# Side-chain replacements in a minibinder against uracil-DNA glycosylase

The starting design was a helical minibinder of 89 residues, set against a largely loop-built, proline-rich surface of uracil-DNA glycosylase from Parasutterella. All structures and binding effects described here were computed, not measured.

Target sequence: MLESSIKEDWKPVLSDFEHSEAGKKIEQLLAKQKAEGLKIFPPKPYRALELLSAGEVKVVILGQDPYHGFNQANGLAFSVNKDVPPPPSLRNIFKEIKREYPEAEFRTGELEGWAKQGVLLLNTVLTVVEGTANSHSKKGWEELTDEIIAKVASEGRPVVFMLWGKSAQEKKKLIRKFNKDCLILESNHPSPLSAMRGPIPFIGNDHFRKANEWLTQKGISPINWTKHN

Starting binder: MDYNSPELIASAKRLARAQLEELRRQTGKLATLASVQTAPNHGNKPVVAVQREFIRENGVPEGEIAQLKSFLADVVQLVADEMEEEEAQ

Structure prediction before any mutation:
């Protein structure tokens, strides 16, 4: 279960999960479904933790579950491989960044560059069966990803949490339990089905600029949102 | 394709509702939609039917089949949720 490339300060959280009932249930489910011939995405479910240590996190962006289409999900929330056209939610994310930073250009949907700058791109559910959205929801992953969120919040450092949509916003209590001084930015989800709708539309939310202004006030280098790959 | 287009969204929602109503007629309950979507026999999945009918009516941009299918899956889920709320009233 543990991959050797996972950053060290995540390893206690992953080890505890692996030995938990939730971790055992997920392992058994994945093994069973793979034996049944089901395709499970992404191939590297822990990639966000391979690219970024907990101590390096400046911004957390929460997704729900991975893209369920072939060759889309790459282990980072909202991100796709370089040769894959950006999905509609990611196009809206880029649209909002371009509204906030008019010179921004986005050539691919790969977001590894954000991860390397301190953006934790975390889905709350880390795997999905091909073709079936939410197929691994409430199967145990949320216990792990709650502990990941709690670890980041409990570091006592300035961190920004971008909570887009009701599912992500349910994590607000967890975050505030451990860190009352973090910045929480909330809006509707970037999906075309919600991005333009109230009460807090995703388009127009200013989250990328607000995150950078707050990080700068705290003496932390800002994220170059256009250096995404 | 402009996935933010109200006209495109309305077309997708119309097709999604038609397929979900047909599934309800065949099975008698919306509660079986998730089990049908995960069953080994995928022939009656409303998402697949919506994708086929949407592509027939609107086409698909080159290289965007996966993006379109993902968008339509979200629309089917949204409409299923709306129909469940309607029945709960």
């Amino acid at each position: 279960m543990l991959e050797s490339s996972i950053k060290e300060d995540w390893k206690p959280v992953l080890s505890d999960f692996e030995h938990s009932e939730a971790g055992k249930k997920i392992e058994q489910l994945l093994a069973k479904q793979k034996a049944e011939g089901l395709k499970i995405f992404p191939p590297k479910p822990y990639r966000a933790l391979e690219l970024l240590s907990a101590g390096e996190v400046k911004v957390v962006i929460l997704g729900q579950d991975p893209y369920h289409g072939f060759n889309q999900a790459n282990g980072l929330a909202f991100s796709v491989n370089k040769d894959v056209p950006p999905p509609p939610s990611l196009r809206n994310i880029f649209k909002e960044i371009k509204r906030e930073y008019p010179e921004a250009e986005f050539r691919t949907g790969e977001l590894e560059g954000w991860a390397k700058q301190g953006v934790l791109l975390l889905n709350t559910v880390l795997t999905v069966v091909e073709g079936t959205a939410n197929s691994h929801s409430k199967k145990g992953w949320e216990e792990l990803t709650d502990e990941i969120i709690a670890k980041v919040a409990s570091e006592g450092r300035p961190v920004v949490f971008m909570l887009w949509g009701k599912s992500a916003q349910e994590k607000k209590k967890l975050i505030r339990k451990f860190n009352k001084d973090c910045l929480i930015l909330e809006s509707n989800h970037p999906s075309p089905l919600s991005a333009m709708r109230g009460p807090i539309p995703f388009i127009g939310n200013d989250h990328f600029r607000k995150a950078n202004e707050w990080l700068t006030q705290k003496g932390i280098s800002p994220i170059n949102w256009t250096k995404h790959n | 394709m402009d996935y933010n287009s109200p006209e495109l969204i309305a077309s997708a929602k119309r097709l999604a509702r038609a397929q979900l109503e047909e599934l309800r007629r065949q099975t008698g309950k919306l509660a079986t939609l998730a089990s049908v979507q995960t069953a080994p026999n995928h022939g009656n999945k409303p998402v697949v039917a919506v994708q086929r009918e949407f592509i027939r009516e609107n086409g698909v941009p080159e290289g965007e089949i996966a993006q379109l299918k993902s968008f339509l899956a979200d629309v089917v889920q949204l409409v299923a949720d709306e129909m469940e709320e309607e029945e709960a009233q």

The binder's fourth helix supplied much of the interface. Its Gln67 hydrogen-bonded to the backbone of target Pro85 and lay against target Pro87 and Pro88, while its Phe71 covered target Pro192. Binder Val75 and Leu78, with Ile9 from the first helix, gathered around target Leu193. In the binder's loops, Tyr3 rested on target Pro88, Arg91 and Pro192, Asn4 hydrogen-bonded to target Asn92, and Glu64 formed a salt bridge with target Arg91.

## Trial 1. Ile9 to Val and Lys45 to Leu

Upon changing binder Ile9 to Val and Lys45 to Leu, the complex was predicted to form far less readily. The shorter valine still met target Leu193, and position 45 had no stable contact before or after. However, the binder shifted, and its Gln67 lost the hydrogen bond to target Pro85. Neither replacement could be blamed alone, and the starting design remained the current lead.

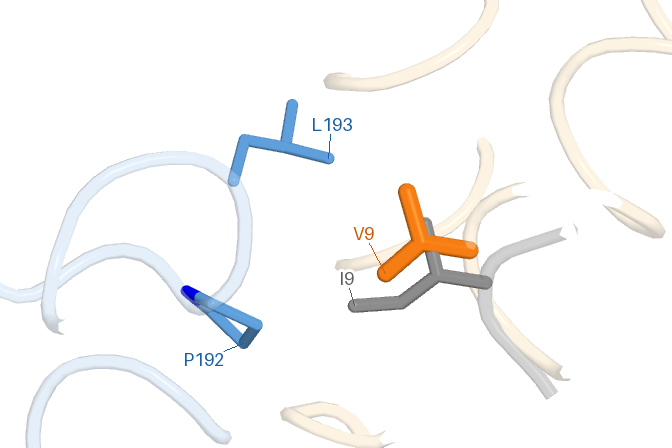
Ile9 to Val near target Pro192 and Leu193, with the old side chain gray, the new one orange and target residues blue. The close-ups each come from a single predicted structure, whose polar contacts are dashed; some don't hold up in repeat predictions, and the text doesn't count them.

## Trial 2. Glu64 to Trp

With Glu64 changed to Trp, the binder was expected to bind less strongly. Tryptophan lay against target Val84 and Pro85 but gave up the salt bridge to target Arg91. New hydrogen bonds from binder Gln37 and Gln67 apparently did not offset the lost charge pair.

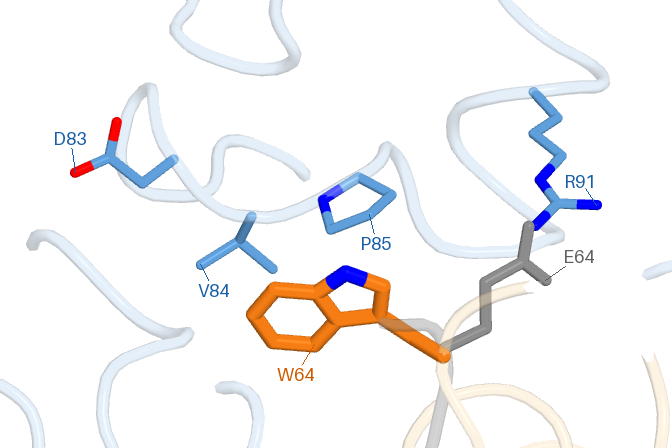
Glu64 to Trp beside target Val84, Pro85 and Arg91.

## Trial 3. Ala66 to Leu

Taken on its own, Ala66 to Leu appeared to favor predicted binding. On the fourth helix, alanine had only grazed target Gln72, whereas leucine settled against target Gly69 and Gln72, suggesting a benefit from longer reach. This design became the current lead.

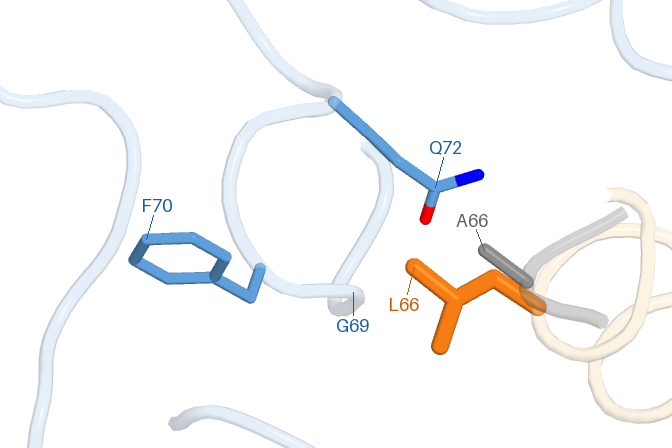
Ala66 to Leu beside target Gly69, Phe70 and Gln72.

## Trial 4. Met1 to Glu and Gln67 to Leu

After Met1 to Glu and Gln67 to Leu, the modelled complex formed far less readily. Binder residue 1 lost its backbone hydrogen bond to target Arg91. Leu67, lacking an amide side chain, could not hydrogen-bond to target Pro85, and binder Glu64 and Leu66 also lost packing. Either replacement might have been responsible.

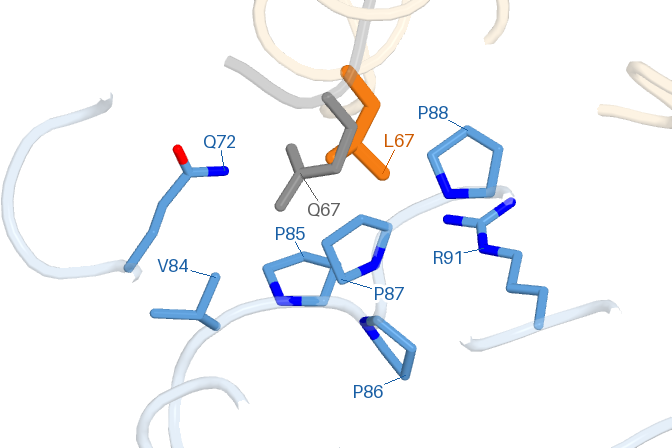
Gln67 to Leu beside target Pro85, Pro87 and Pro88.

## Trial 5. Ser70 to Asn

Edited by Ser70 to Asn, the binder was predicted to bind more strongly. Serine had made no lasting contact from the fourth helix, while asparagine hydrogen-bonded to target Gln72, probably because its longer side chain spanned the gap. The replacement joined Leu66 in the current lead.

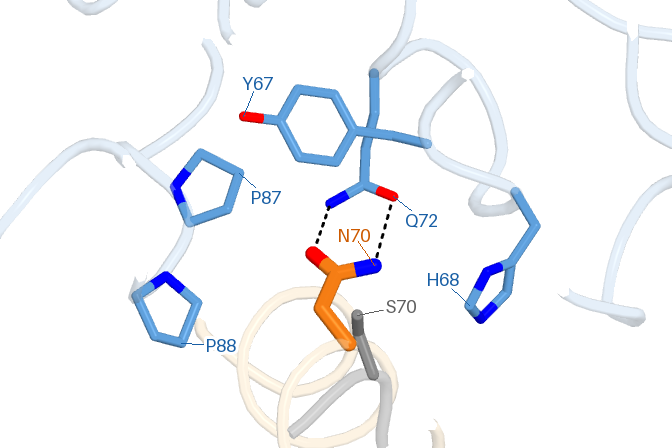
Ser70 to Asn near target Tyr67, His68 and Gln72.

## Trial 6. Gln37 to Asn and Gln67 to Tyr

Taken together, Gln37 to Asn and Gln67 to Tyr appeared to disfavor computed binding. On the second helix, the shorter Asn37 lost glutamine's light contact with target residues 132 to 135. Binder Tyr67 kept the backbone hydrogen bond and spread across target Pro85 to Pro88, while binder Leu66 left target Gly69. Broader proline coverage thus did not guarantee improvement.

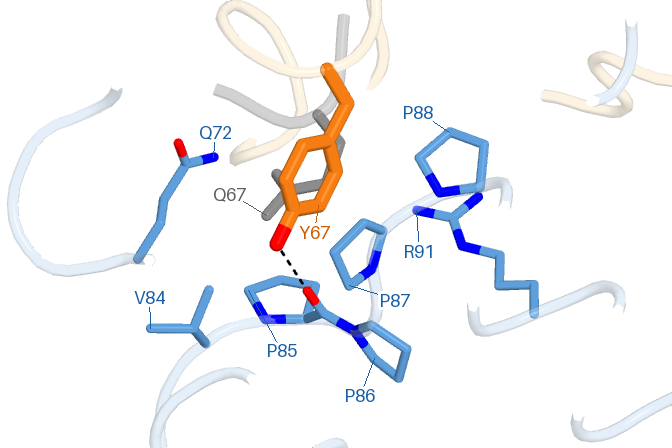
Gln67 to Tyr along target Pro85 to Pro88.

## Trial 7. Leu78 to Phe

Upon changing Leu78 to Phe, the complex was predicted to form about as readily. Both side chains met target Leu193, but binder Ile9 lost its contact there, and the larger ring seemed to add nothing overall. Leucine was retained.

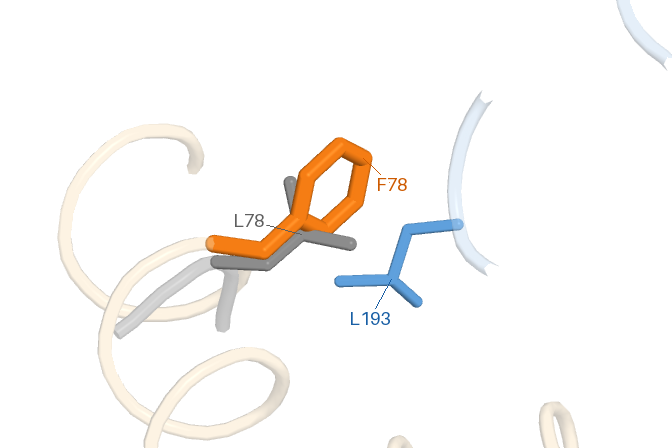
Leu78 to Phe beside target Leu193.

## Trial 8. Gln51 to Leu

With Gln51 changed to Leu, the binder was expected to bind about as strongly. This third-helix position made no persistent target contact in either form, which probably explained the indifference. Glutamine stayed.

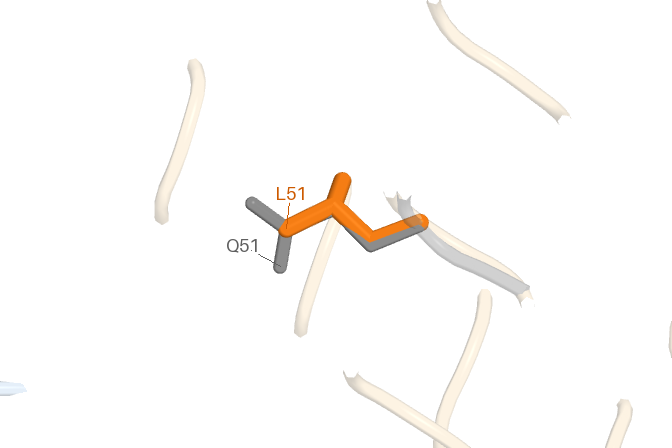
Gln51 to Leu, with no target residue close enough to draw.

## Trial 9. Tyr3 to His

On its own, Tyr3 to His appeared to disfavor predicted binding heavily. Histidine still touched target Pro88 and Pro192, but its smaller, more polar ring may have suited these prolines poorly. Elsewhere, binder Leu66 left target Gly69, and binder Gln67 lost its hydrogen bond to target Pro85.

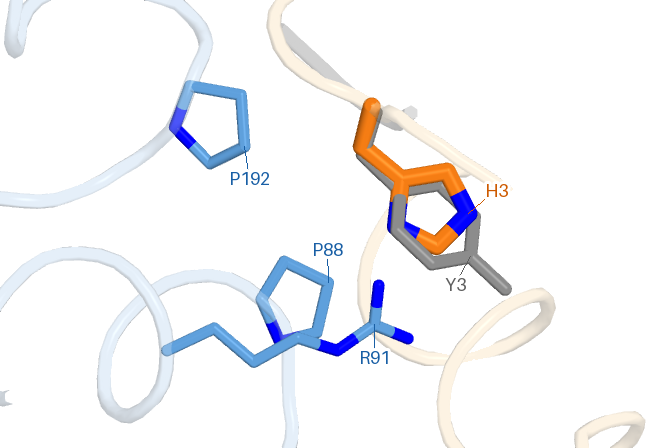
Tyr3 to His beside target Pro88, Arg91 and Pro192.

## Trial 10. Tyr3 to Phe and Lys69 to Ala

After Tyr3 to Phe and Lys69 to Ala, the modelled complex formed about as readily. Phenylalanine kept both proline contacts and added target Arg91, while binder residue 69 merely brushed target His68 in either form. The tyrosine hydroxyl seemed dispensable, although it was not tested alone. Neither replacement was kept.

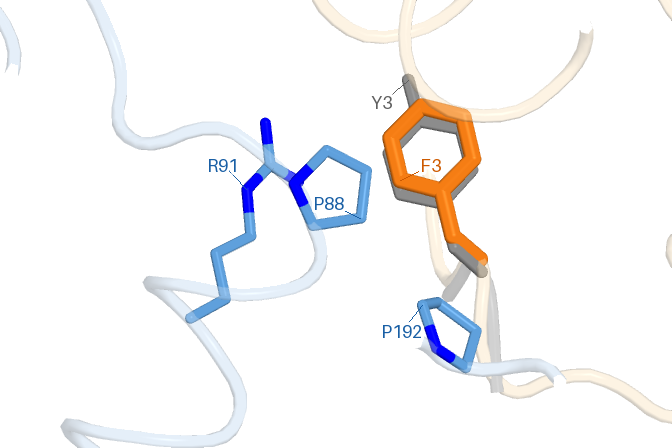
Tyr3 to Phe beside target Pro88, Arg91 and Pro192.

## Trial 11. Ser35 to Asp and Val75 to Ala

Edited by Ser35 to Asp and Val75 to Ala, the binder was predicted to bind more strongly. Position 35 had no stable contact in either form. Ala75 still met target Leu193, which binder Lys13 and Phe71 now reached as Ile9 withdrew, and binder Gln37 gained packing against target Ala133. The smaller alanine may have allowed closer seating, but its contribution was not isolated. Both replacements entered the current lead.

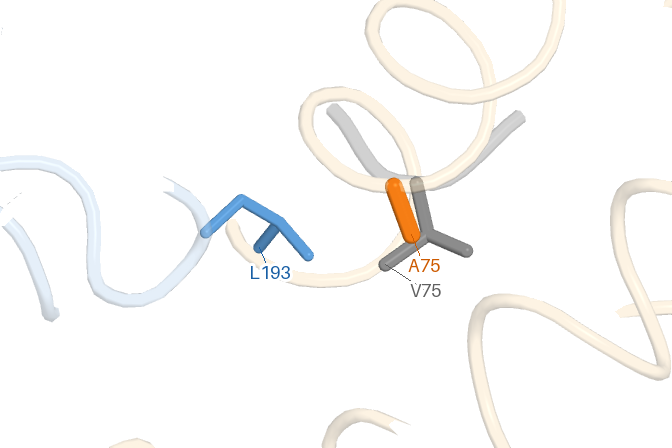
Val75 to Ala beside target Leu193.

## Trial 12. Leu66 to Phe

Taken alone, Leu66 to Phe appeared roughly neutral for computed binding. The ring kept leucine's contacts and added target Phe70, but binder Gln77 lost a hydrogen bond to target Asn134, possibly cancelling the gain. Leucine stayed.

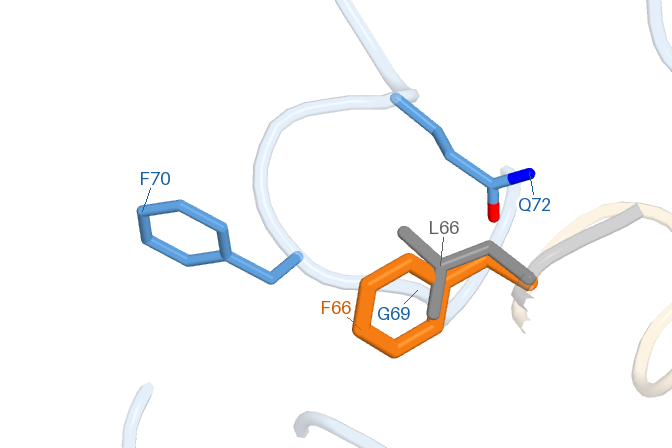
Leu66 to Phe beside target Gly69, Phe70 and Gln72.

## Trial 13. Gln37 to Lys and Leu66 to Glu

Upon changing Gln37 to Lys and Leu66 to Glu, the complex was predicted to form less readily. Lysine lay against target Thr132 and Asn134 without glutamine's hydrogen bond to the backbone of target Ala133. Glu66 preserved leucine's contacts but introduced a charge. Either the missing bond or the new charges could have been costly.

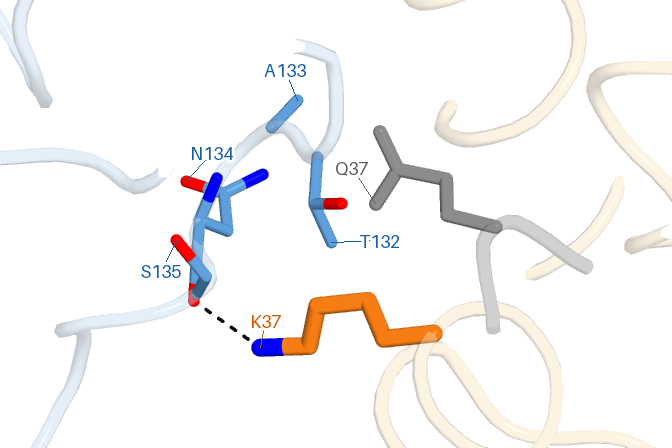
Gln37 to Lys near target Thr132 to Ser135, with the old binder laid onto the new pose.

## Trial 14. Gln67 to Glu

With Gln67 changed to Glu, the binder was expected to bind about as strongly. The similarly shaped glutamate stayed against target Pro85 and Pro87, and traded the backbone hydrogen bond for one to target Gln72, apparently an even exchange. Glutamine was retained.

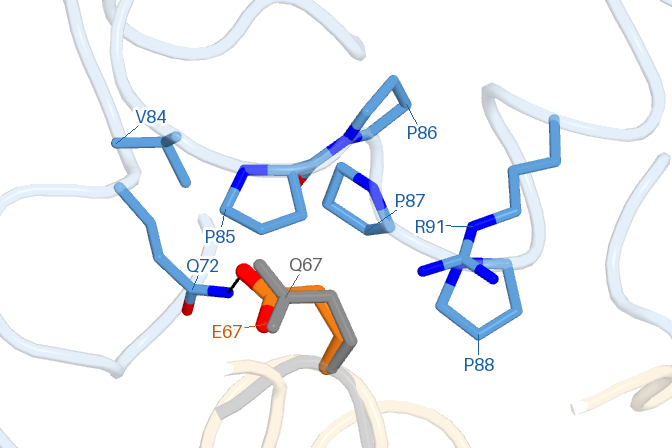
Gln67 to Glu near target Gln72, Pro85 and Pro87.

## Trial 15. Gln37 to Asp and Asn70 to Pro

Together, Gln37 to Asp and Asn70 to Pro appeared to disfavor predicted binding severely. Aspartate kept the backbone hydrogen bond to target Ala133, though not the packing there. Proline touched target Tyr67 but lost the bond to target Gln72. Because proline also tends to strain helices, it was the likelier, though unproven, cause.

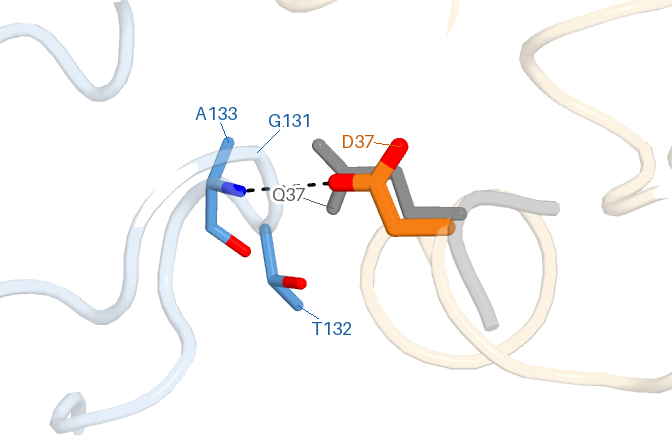
Gln37 to Asp beside target Gly131, Thr132 and Ala133.

## Trial 16. Phe71 to Val and Leu78 to Arg

After Phe71 to Val and Leu78 to Arg, the modelled complex formed less readily. Valine touched target Pro88 instead of target Pro192 and Leu193. Arginine left target Leu193, as did binder Ala75, and brought positive charge near target Arg197. Lost hydrophobic cover and repulsion were both plausible causes.

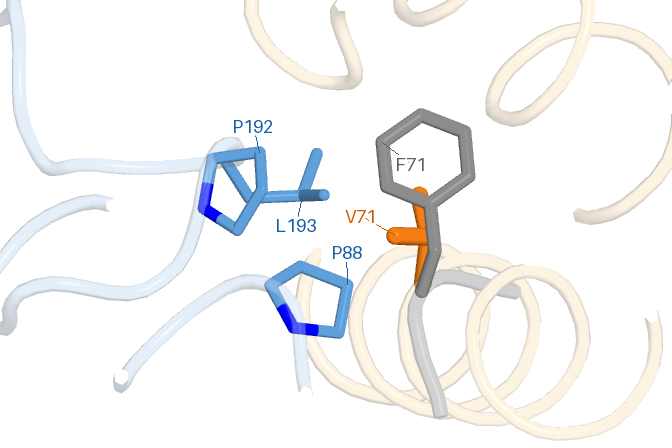
Phe71 to Val near target Pro88, Pro192 and Leu193.

## Trial 17. Leu66 to Gln

Edited by Leu66 to Gln, the binder was predicted to bind about as strongly. Glutamine met target Gly69 and Gln72 as leucine had, suggesting that reach mattered more here than hydrophobicity. The current lead was unchanged.

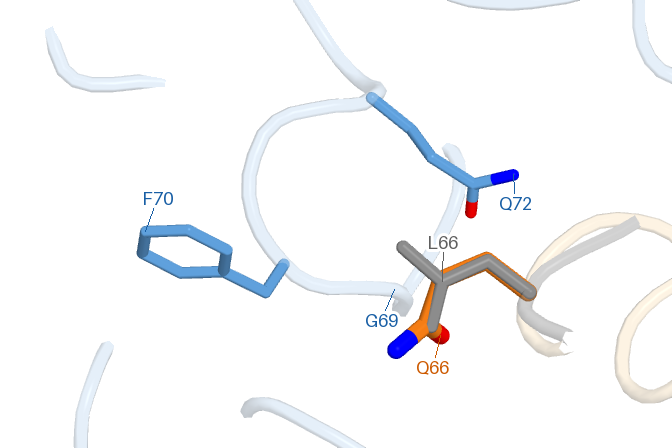
Leu66 to Gln beside target Gly69, Phe70 and Gln72.

## The final design and the target's preferences

The best design came from trial 11 and carried Ser35 to Asp, Ala66 to Leu, Ser70 to Asn and Val75 to Ala. It was predicted to bind far better than the starting design, and its interface was modelled with confidence.

Final binder: MDYNSPELIASAKRLARAQLEELRRQTGKLATLADVQTAPNHGNKPVVAVQREFIRENGVPEGEILQLKNFLADAVQLVADEMEEEEAQ

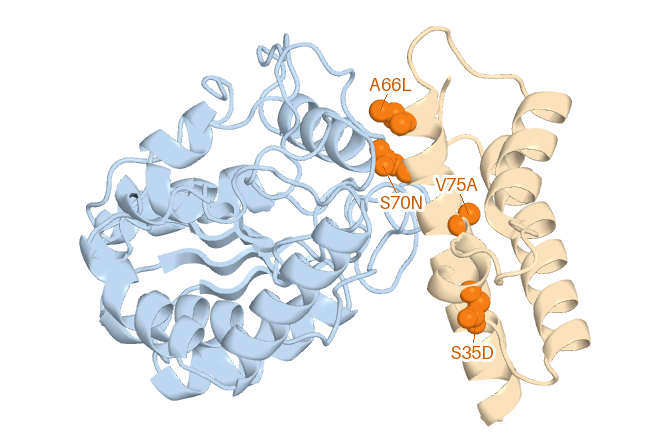
The final complex, with the target pale blue, the binder pale orange and side chains that differ from the start as orange spheres.

The predictions favored hydrophobic cover over target Pro88, Pro192 and Leu193. On the binder, this meant Tyr or Phe at position 3, Phe at 71, Leu or Phe at 78, and a small Ala at 75, tested only alongside Asp35. Binder position 66 needed enough length to reach target Gly69 and Gln72, which Leu, Phe and Gln provided about equally.

Around this packing, they favored polar partners from the binder: Glu64 for target Arg91, Asn70 for target Gln72, Gln37 for the backbone of target Ala133, and Gln or Glu at 67 beside target Pro85 and Pro87.

They argued against His3 and Trp64 in the binder. Paired replacements cautioned, less specifically, against Val9, Leu or Tyr at 67, Pro70, Val71, Arg78 and replacing Gln37.